The target is an archaeal ADP-ribose pyrophosphatase.

Target sequence: MEHQRPRITAAVLVEKDGKFLLAERNKQNYNGYWVIPGGGVQFGETLKDAAVRELKEETNIDADIIKQICYKEIINVPGNYHSIVFYYLAKPKNNNIKAKGDVSQAKFFSIEEIKKLKIAESVELVLKEAGFWK

Starting nanobody, numbered sequentially along the chain: QVQLQESGGGLVQPGGSLRLSCAASGSISSIYSMGWYRQVPGKERELVATINNSGITNFADSARGRFTISRGNAKNTVYLQMNNLKPEDTAVYYCWSRDKGPDGLPTWGQGTQVTVSS

A model of the two together, with the target as the first chain:
Amino acid sequence: MEHQRPRITAAVLVEKDGKFLLAERNKQNYNGYWVIPGGGVQFGETLKDAAVRELKEETNIDADIIKQICYKEIINVPGNYHSIVFYYLAKPKNNNIKAKGDVSQAKFFSIEEIKKLKIAESVELVLKEAGFWK
Amino acid sequence: QVQLQESGGGLVQPGGSLRLSCAASGSISSIYSMGWYRQVPGKERELVATINNSGITNFADSARGRFTISRGNAKNTVYLQMNNLKPEDTAVYYCWSRDKGPDGLPTWGQGTQVTVSS
Repeated sequence: MEHQRPRITAAVLVEKDGKFLLAERNKQNYNGYWVIPGGGVQFGETLKDAAVRELKEETNIDADIIKQICYKEIINVPGNYHSIVFYYLAKPKNNNIKAKGDVSQAKFFSIEEIKKLKIAESVELVLKEAGFWK
Repeated sequence: QVQLQESGGGLVQPGGSLRLSCAASGSISSIYSMGWYRQVPGKERELVATINNSGITNFADSARGRFTISRGNAKNTVYLQMNNLKPEDTAVYYCWSRDKGPDGLPTWGQGTQVTVSS
């Protein structure tokens, strides 16, 4: 029996002019959530490289990482899910947004706009940790 | 996008069996785990069983020993075998998936009715 292990994931909060890049995931029958772009760390890949790669794959945005904001442990053993996610703050290098893969839309939002969206819990937490949430 | 389609619900007598199927389509490579929840009207959805990409399963106490969960040869189909059904198993059964993204976001199927009645 192989031992079950947590997933290691990385995500990046891209900030430009007081707005933040979010991506809409898992849209089906209007059930989609807006999230900070990110995904799994591949073997041999650093956390920062994974964050930037996932951002590019999901939104077509390149970004320069500024700092690590925080990490979060998402543990749901009954639901067969365990993820350790590392969040970074970054500035975009381009404005050519194009939603790809599992992302249906990607867009920059102000804090006021984010409060009106259906967001993953991590979005508010990370924005608070980074000092942007009022 | 991941879409989930349930089948196999219906009416069955107490003590009987049913096999539910859930077929995933779309961005199936983004699925981390799949499973089944059920909902009795007026109550919250409750976990029944889950299976992840490594084949590790989990069951609610009410299902343990009576239900089994398995995956089809392709990783895009999940089955719930329900044996020795009781009237209290009557519910809408929802296929459910959790994605590989950092937040593990859920996707829900439309549901299939299971009714256990004589």

All structures and binding changes here are computed predictions, and none has been confirmed by measurement.

The first candidate changes the binder by Y32→F/K100→D. Y32, in CDR1, packs against target R7 and Y81, while K100, in CDR3, hydrogen-bonds to R7 through its backbone. Predicted affinity about matches the starting design, which stays the baseline. F32 keeps both contacts, so the hydroxyl looks dispensable. D100 keeps the backbone bond and adds a salt bridge to target R25, perhaps offset by repulsion from target D102.

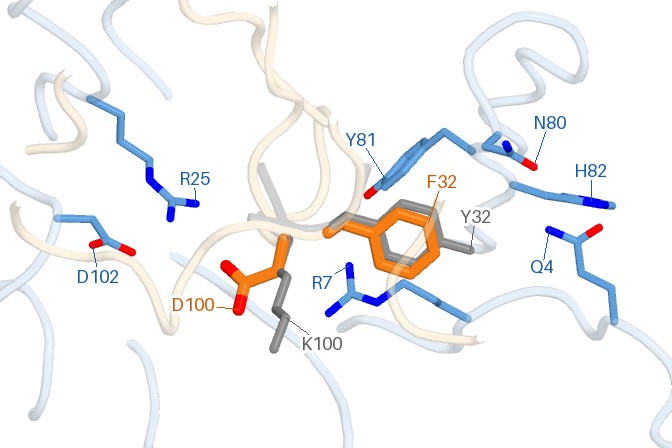
Y32→F/K100→D near target R7, R25, Y81 and D102, with old side chains gray, new ones orange and target residues blue. Each close-up shows one of several predicted models, with close polar atoms joined by dashes; some don't hold up in repeat predictions, and the text doesn't count them.

Next comes S30→V/D103→S. The binder's S30 rests against target D102, and its D103 packs on target A120 and hydrogen-bonds to S122. The result is a predicted loss of affinity. No reliable pose emerges, but a shorter, uncharged serine may struggle to replace the aspartate's bond.

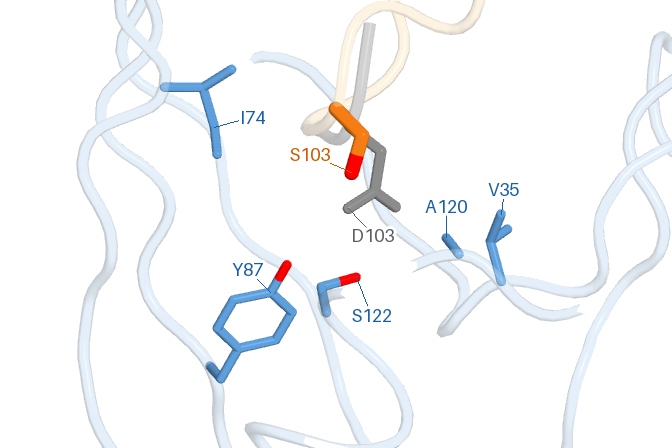
D103→S with target V35, A120 and S122.

N52→R/G104→E replaces a CDR2 asparagine lying against target N80 and a CDR3 glycine that grazes target Y81. The computed verdict is a loss. The binder's placement is uncertain, though both changes put long, charged side chains where there may be little room.

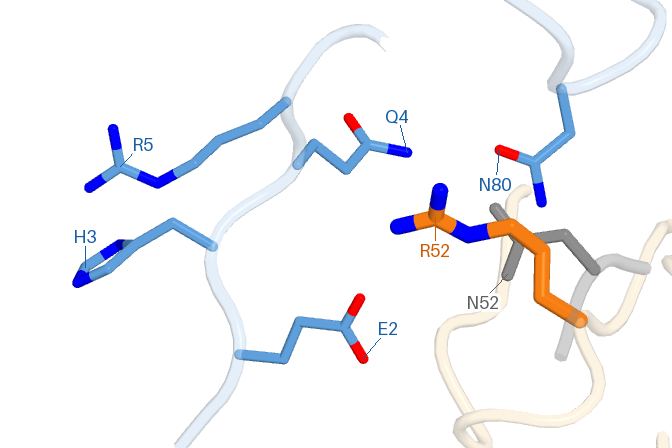
N52→R with target E2, Q4, R5 and N80.

Y32→G/D103→M removes the ring next to target R7 and Y81 and the carboxylate bonded to target S122. This is predicted to be a far poorer binder than the baseline. There is no dependable structure to inspect, but losing aromatic packing and a polar anchor together is plausibly costly.

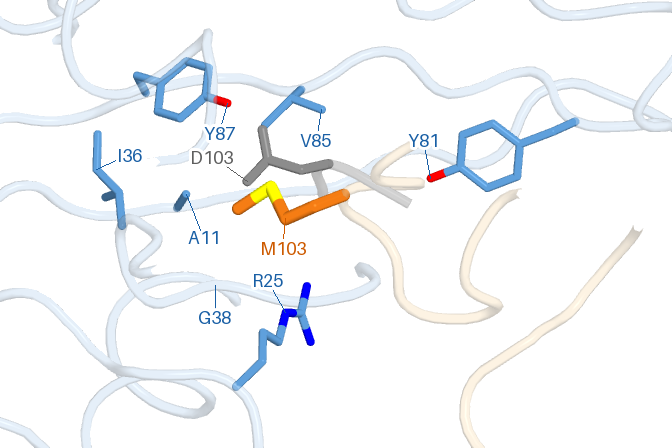
D103→M with target R25, V85 and Y87.

K100→H/D103→N alters the residue whose backbone holds target R7, along with the partner of target S122. The pair impairs predicted binding and leaves the pose unresolved. Asparagine has nearly the shape of aspartate, so the charge may matter, although the histidine could also be responsible.

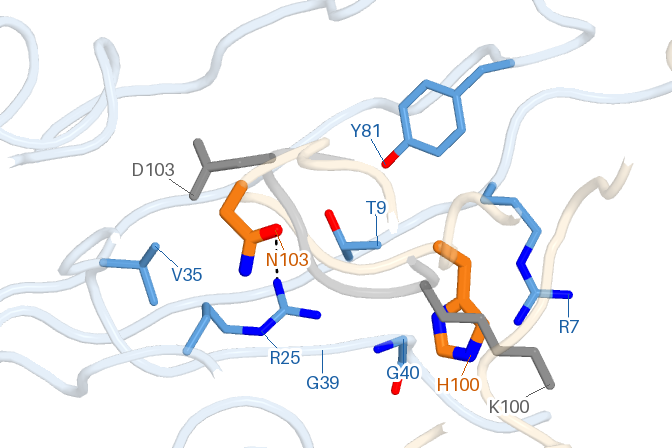
K100→H/D103→N with target R7, T9, R25 and Y81.

T50→I/P102→I touches two well-connected residues. In CDR2, T50 hydrogen-bonds to target N80 and the P78 backbone and packs on G79. In CDR3, P102 nestles against target T9, G38, G39 and V85, with a backbone bond to Y81. Modelled affinity falls, and no convincing pose forms. Isoleucine offers neither threonine's hydroxyl nor proline's constrained backbone, and either might be missed.

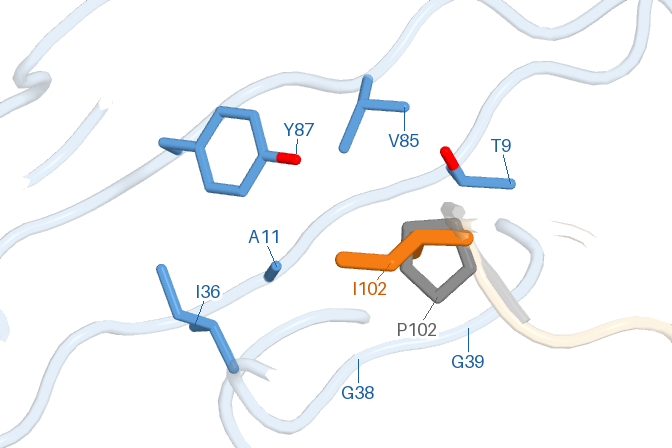
P102→I with target T9, G38, G39 and V85.

P102→Y/L105→V swaps the same proline and shortens a leucine that packs on target Y33 and bonds to N26 through its backbone. The prediction is again a loss, with no trustworthy pose. Tyrosine may fit the proline's niche badly, and valine may fall short of Y33.

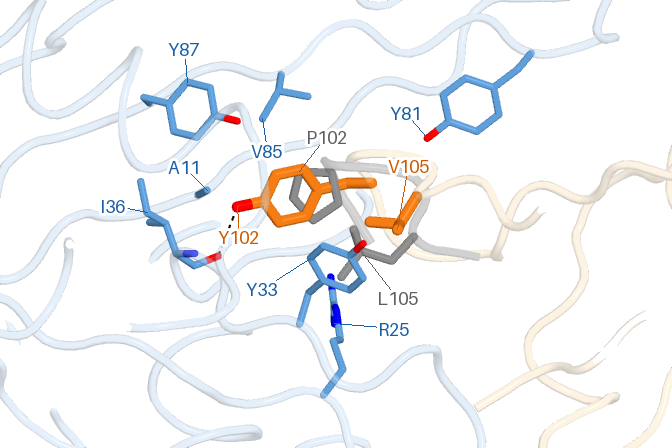
P102→Y/L105→V with target Y33, V85 and Y87.

Y32→M/P102→S replaces the ring beside target R7 and Y81 and the proline beside the target's glycines. The computed verdict is weaker binding, and the pose is unclear. With small, branched and aromatic replacements all appearing in losing pairs, proline's particular shape may be what suits this site.

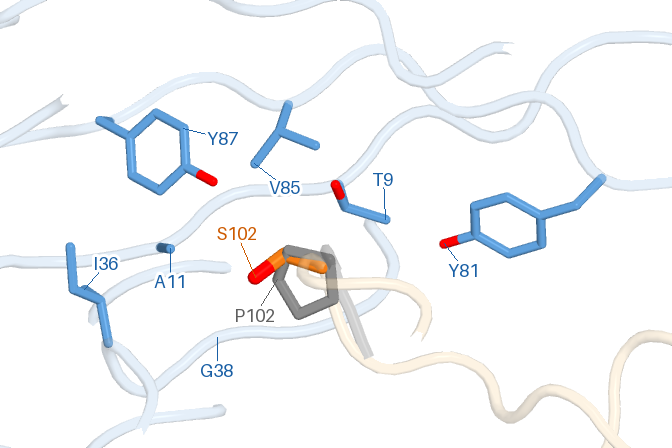
P102→S with target T9, G38, Y81 and V85.

S30→N/L105→K changes the serine against target D102 and the leucine against target Y33. It is likely a poorer binder, according to the prediction. No firm pose shows why, but a charged lysine may be a poor substitute for leucine against an aromatic ring.

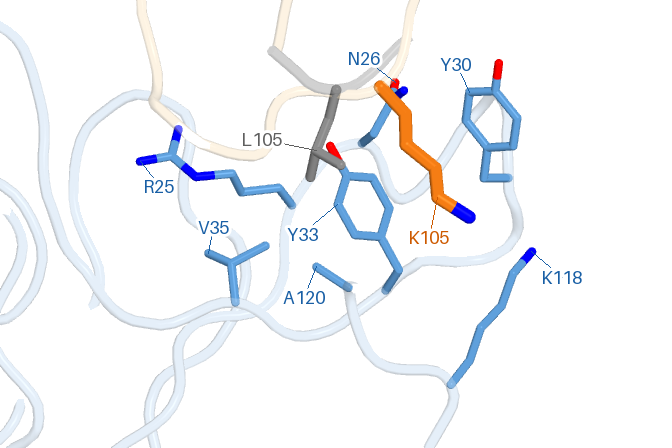
L105→K with target R25, N26 and Y33.

T50→S/P106→E trims the threonine that meets target P78, G79 and N80, and replaces a CDR3 proline that only brushes target N26. The pair improves predicted binding and becomes the baseline. S50 makes only faint contact, but the backbone of E106 now bonds to N26, and binder N58 gains a bond to the target's P78 backbone. Binder D99 and L105 lose their bonds to N26, though L105 now packs against it. Removing proline frees a backbone NH and may let the loop settle, but neither change is tested alone.

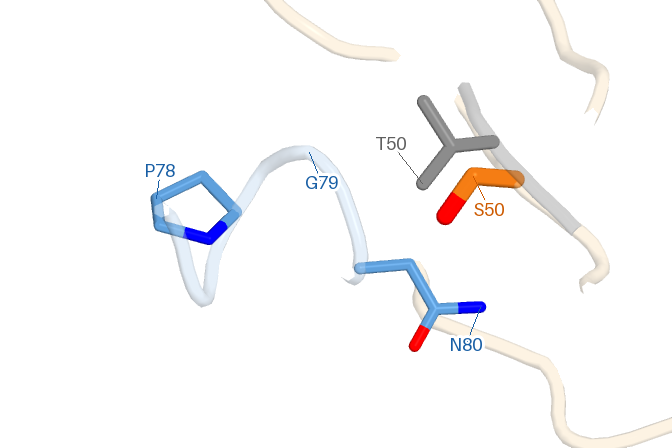
T50→S with target P78, G79 and N80.

K100→W/D103→I puts hydrophobic side chains at the positions that bond to target R7 and S122. Predicted affinity drops far below the new baseline, with no credible pose. Isoleucine cannot make the side-chain bond to S122, and tryptophan may crowd R7.

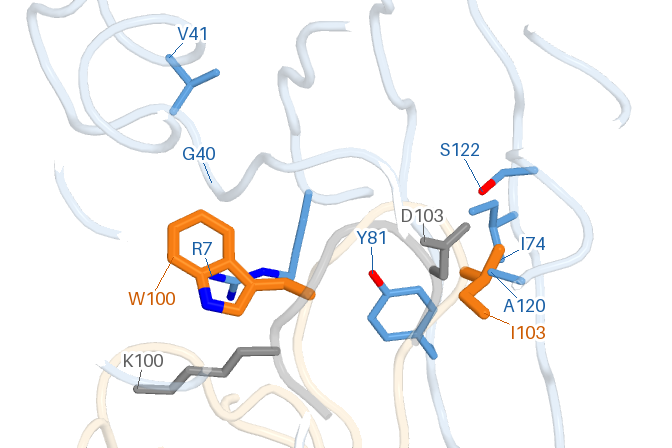
K100→W/D103→I with target R7, A120 and S122.

R98→Q/K100→S removes two positive charges from CDR3, where R98 packs on target Y81 and K100's backbone holds target R7. The prediction is a gain, and both changes carry forward. Q98 keeps the packing and adds a hydrogen bond to target N76, while S100 preserves the backbone bond. Binder S33 and S50 also gain bonds to the target backbone at G79 and P78, respectively. Less positive charge near the target's R7 and R25 may help.

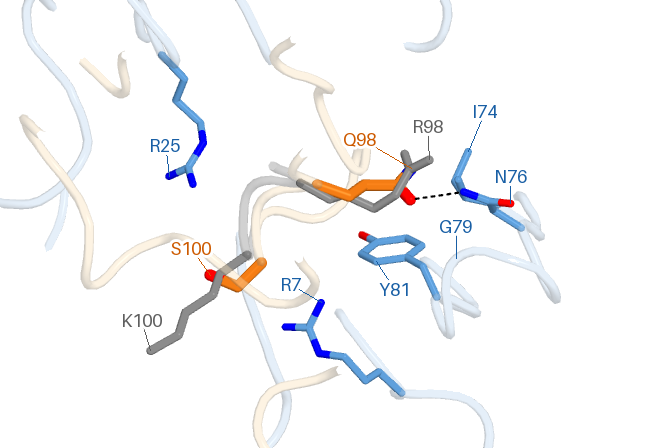
R98→Q/K100→S with target R7, R25, N76 and Y81.

N58→F/D103→F replaces two hydrogen-bonding residues: N58 holds the target backbone at V77 and P78, and D103 holds target S122. The computed verdict is a large loss. The pose is undetermined, but phenylalanine can supply none of those side-chain bonds.

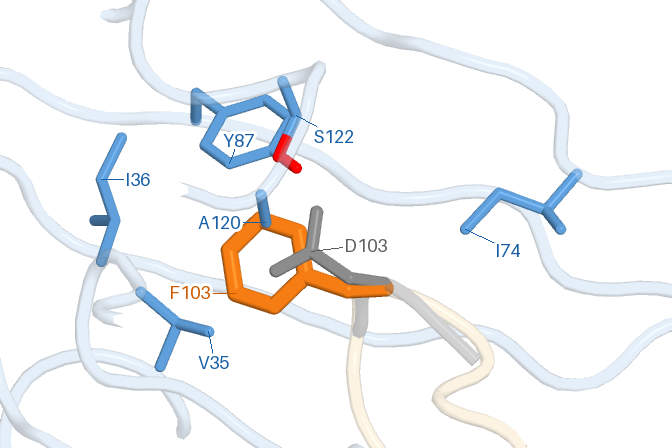
D103→F with target I74, Y87, A120 and S122.

Y32→F/Q98→I revisits the tyrosine against target R7 and Y81 and the glutamine that bonds to target N76 and packs on Y81. This is predicted to be a better binder, and it becomes the baseline. F32 now touches only Y81, while I98 packs against N76, G79 and Y81. Binder E106 picks up a bond to N76 and P102 a backbone bond to Y81, although S50 loses contact with G79 and N80. Nonpolar packing around Y81 plausibly helps. F32 appeared earlier in a neutral pair, which points toward I98 without isolating it.

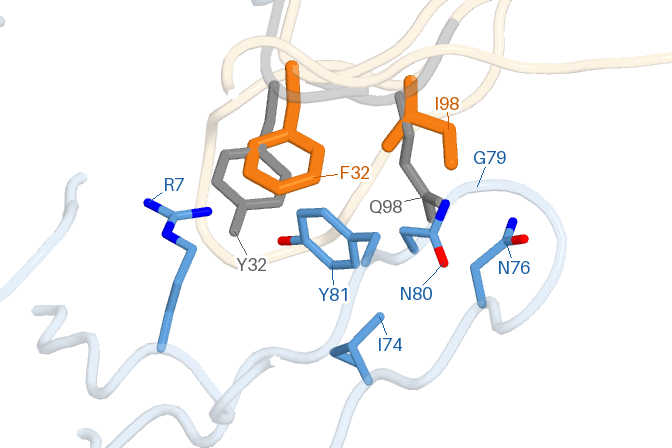
Y32→F/Q98→I with target R7, N76, G79 and Y81.

D103→W/G104→I enlarges the aspartate at target A120 and S122 and the glycine whose backbone now bonds to target Y81. It severely impairs predicted binding. W103 packs on target R25, V35 and P37, and I104 on target I74, but the S122 bond disappears, as do the bonds from binder positions 102 and 104 to Y81. The added bulk seems to displace the loop, and the new packing does not compensate.

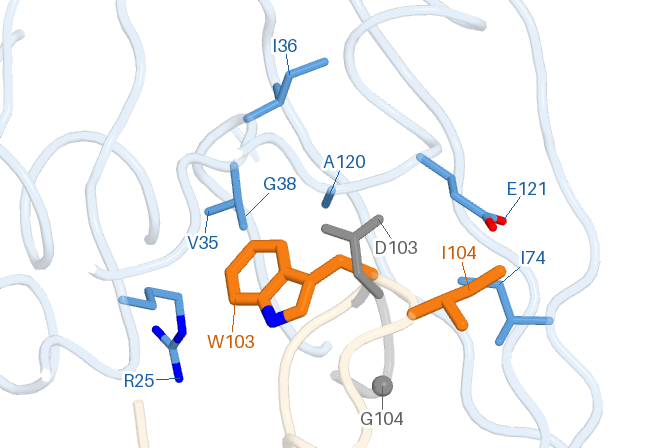
D103→W/G104→I with target R25, V35, I74 and A120.

S30→N/I56→K alters the serine against target D102 and a CDR2 isoleucine against target E2 and Q4. Predicted affinity is about level, so the baseline stays. N30 bonds to D102 and, through its backbone, to target Y30, while K56 packs on target Q4 and N80. Binder Q3 and D99 gain bonds, and T107 loses its bond to target N26. The extra contacts bring no clear benefit, perhaps because they are exposed to water.

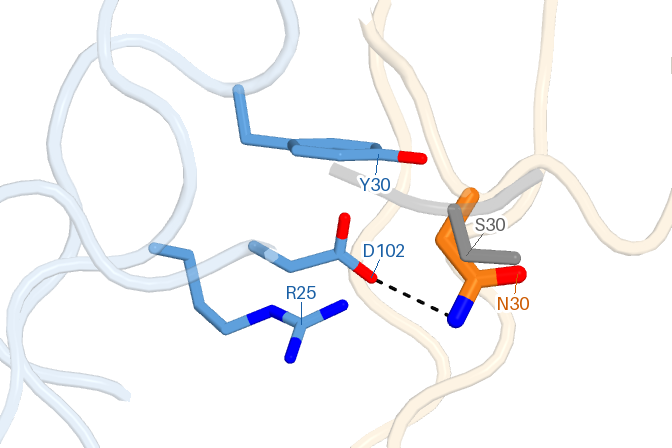
S30→N with target R25, Y30 and D102.

S50→Y/T107→V replaces two small hydroxyl-bearing residues, bonded respectively to the target's P78 backbone and to its N26. The result is a large predicted loss. Y50 reaches target Q4 instead, and V107 makes almost no contact. Binder S33 and N58 lose their bonds to target G79 and V77, despite new bonds from S100 and G101 elsewhere. The tyrosine probably pushes the binder away from the V77–G79 stretch.

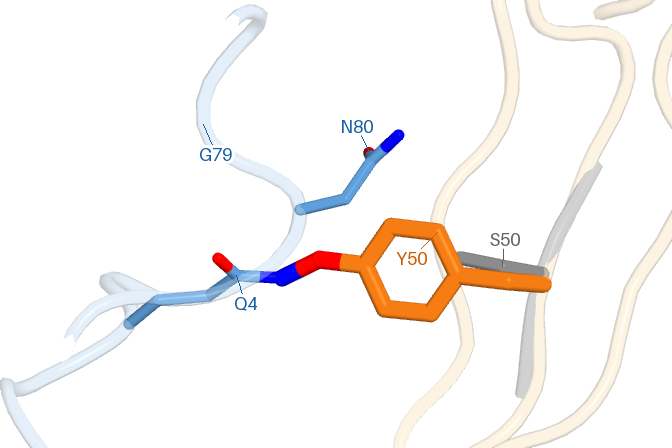
S50→Y with target Q4, G79 and N80, the old binder laid onto the new pose.

S27→D/S100→Y changes a CDR1 serine with no stable target contact and the serine whose backbone holds target R7. The computed verdict is a loss. Y100 keeps that bond and adds packing on R7, but D27 sits close to the negatively charged target D102. Repulsion is a likely cause, though the tyrosine's bulk may contribute.

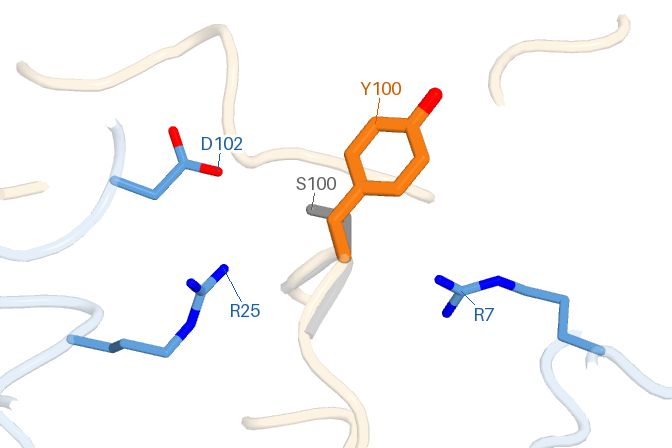
S100→Y with target R7, R25 and D102.

The best design overall carries Y32→F/T50→S/R98→I/K100→S/P106→E. It is predicted to bind far better than the starting nanobody, with a confidently modelled interface.

Final sequence: QVQLQESGGGLVQPGGSLRLSCAASGSISSIFSMGWYRQVPGKERELVASINNSGITNFADSARGRFTISRGNAKNTVYLQMNNLKPEDTAVYYCWSIDSGPDGLETWGQGTQVTVSS

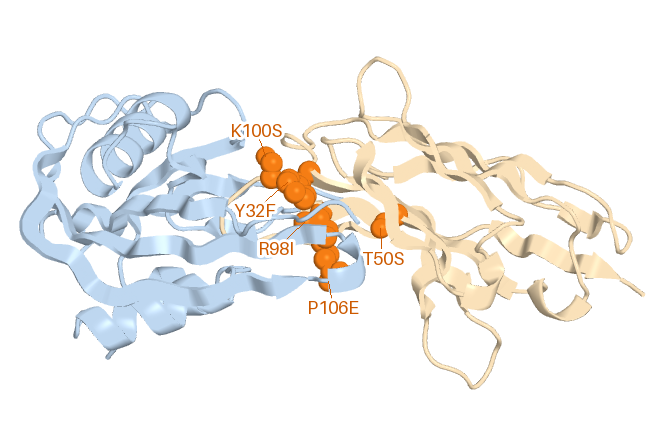
The whole final complex, with the target pale blue, the binder pale orange and side chains that differ from the start as orange spheres.

The predictions favor keeping the binder's CDR3 tip, G101 through G104, intact. P102 fits against target T9, G38, G39 and V85, D103 bonds to target S122, and the loop's backbone holds target Y81. Every candidate that replaces P102 or D103 fares worse, most sharply with a hydrophobic residue at 103, although each includes a second change.

Around that tip, the predictions favor an aromatic ring at binder position 32 and isoleucine at 98 against target Y81, and leucine at 105 against target Y33. Serine suits 100, where the backbone makes the bond, and glutamate at 106 can reach target N76. The target's V77–G79 backbone appears to want compact hydrogen-bonding partners, supplied by binder S33, S50 and N58. The things to avoid are bulk at binder positions 50, 103 and 104, probably positive charge at 98 and 100, and an acidic side chain near target D102.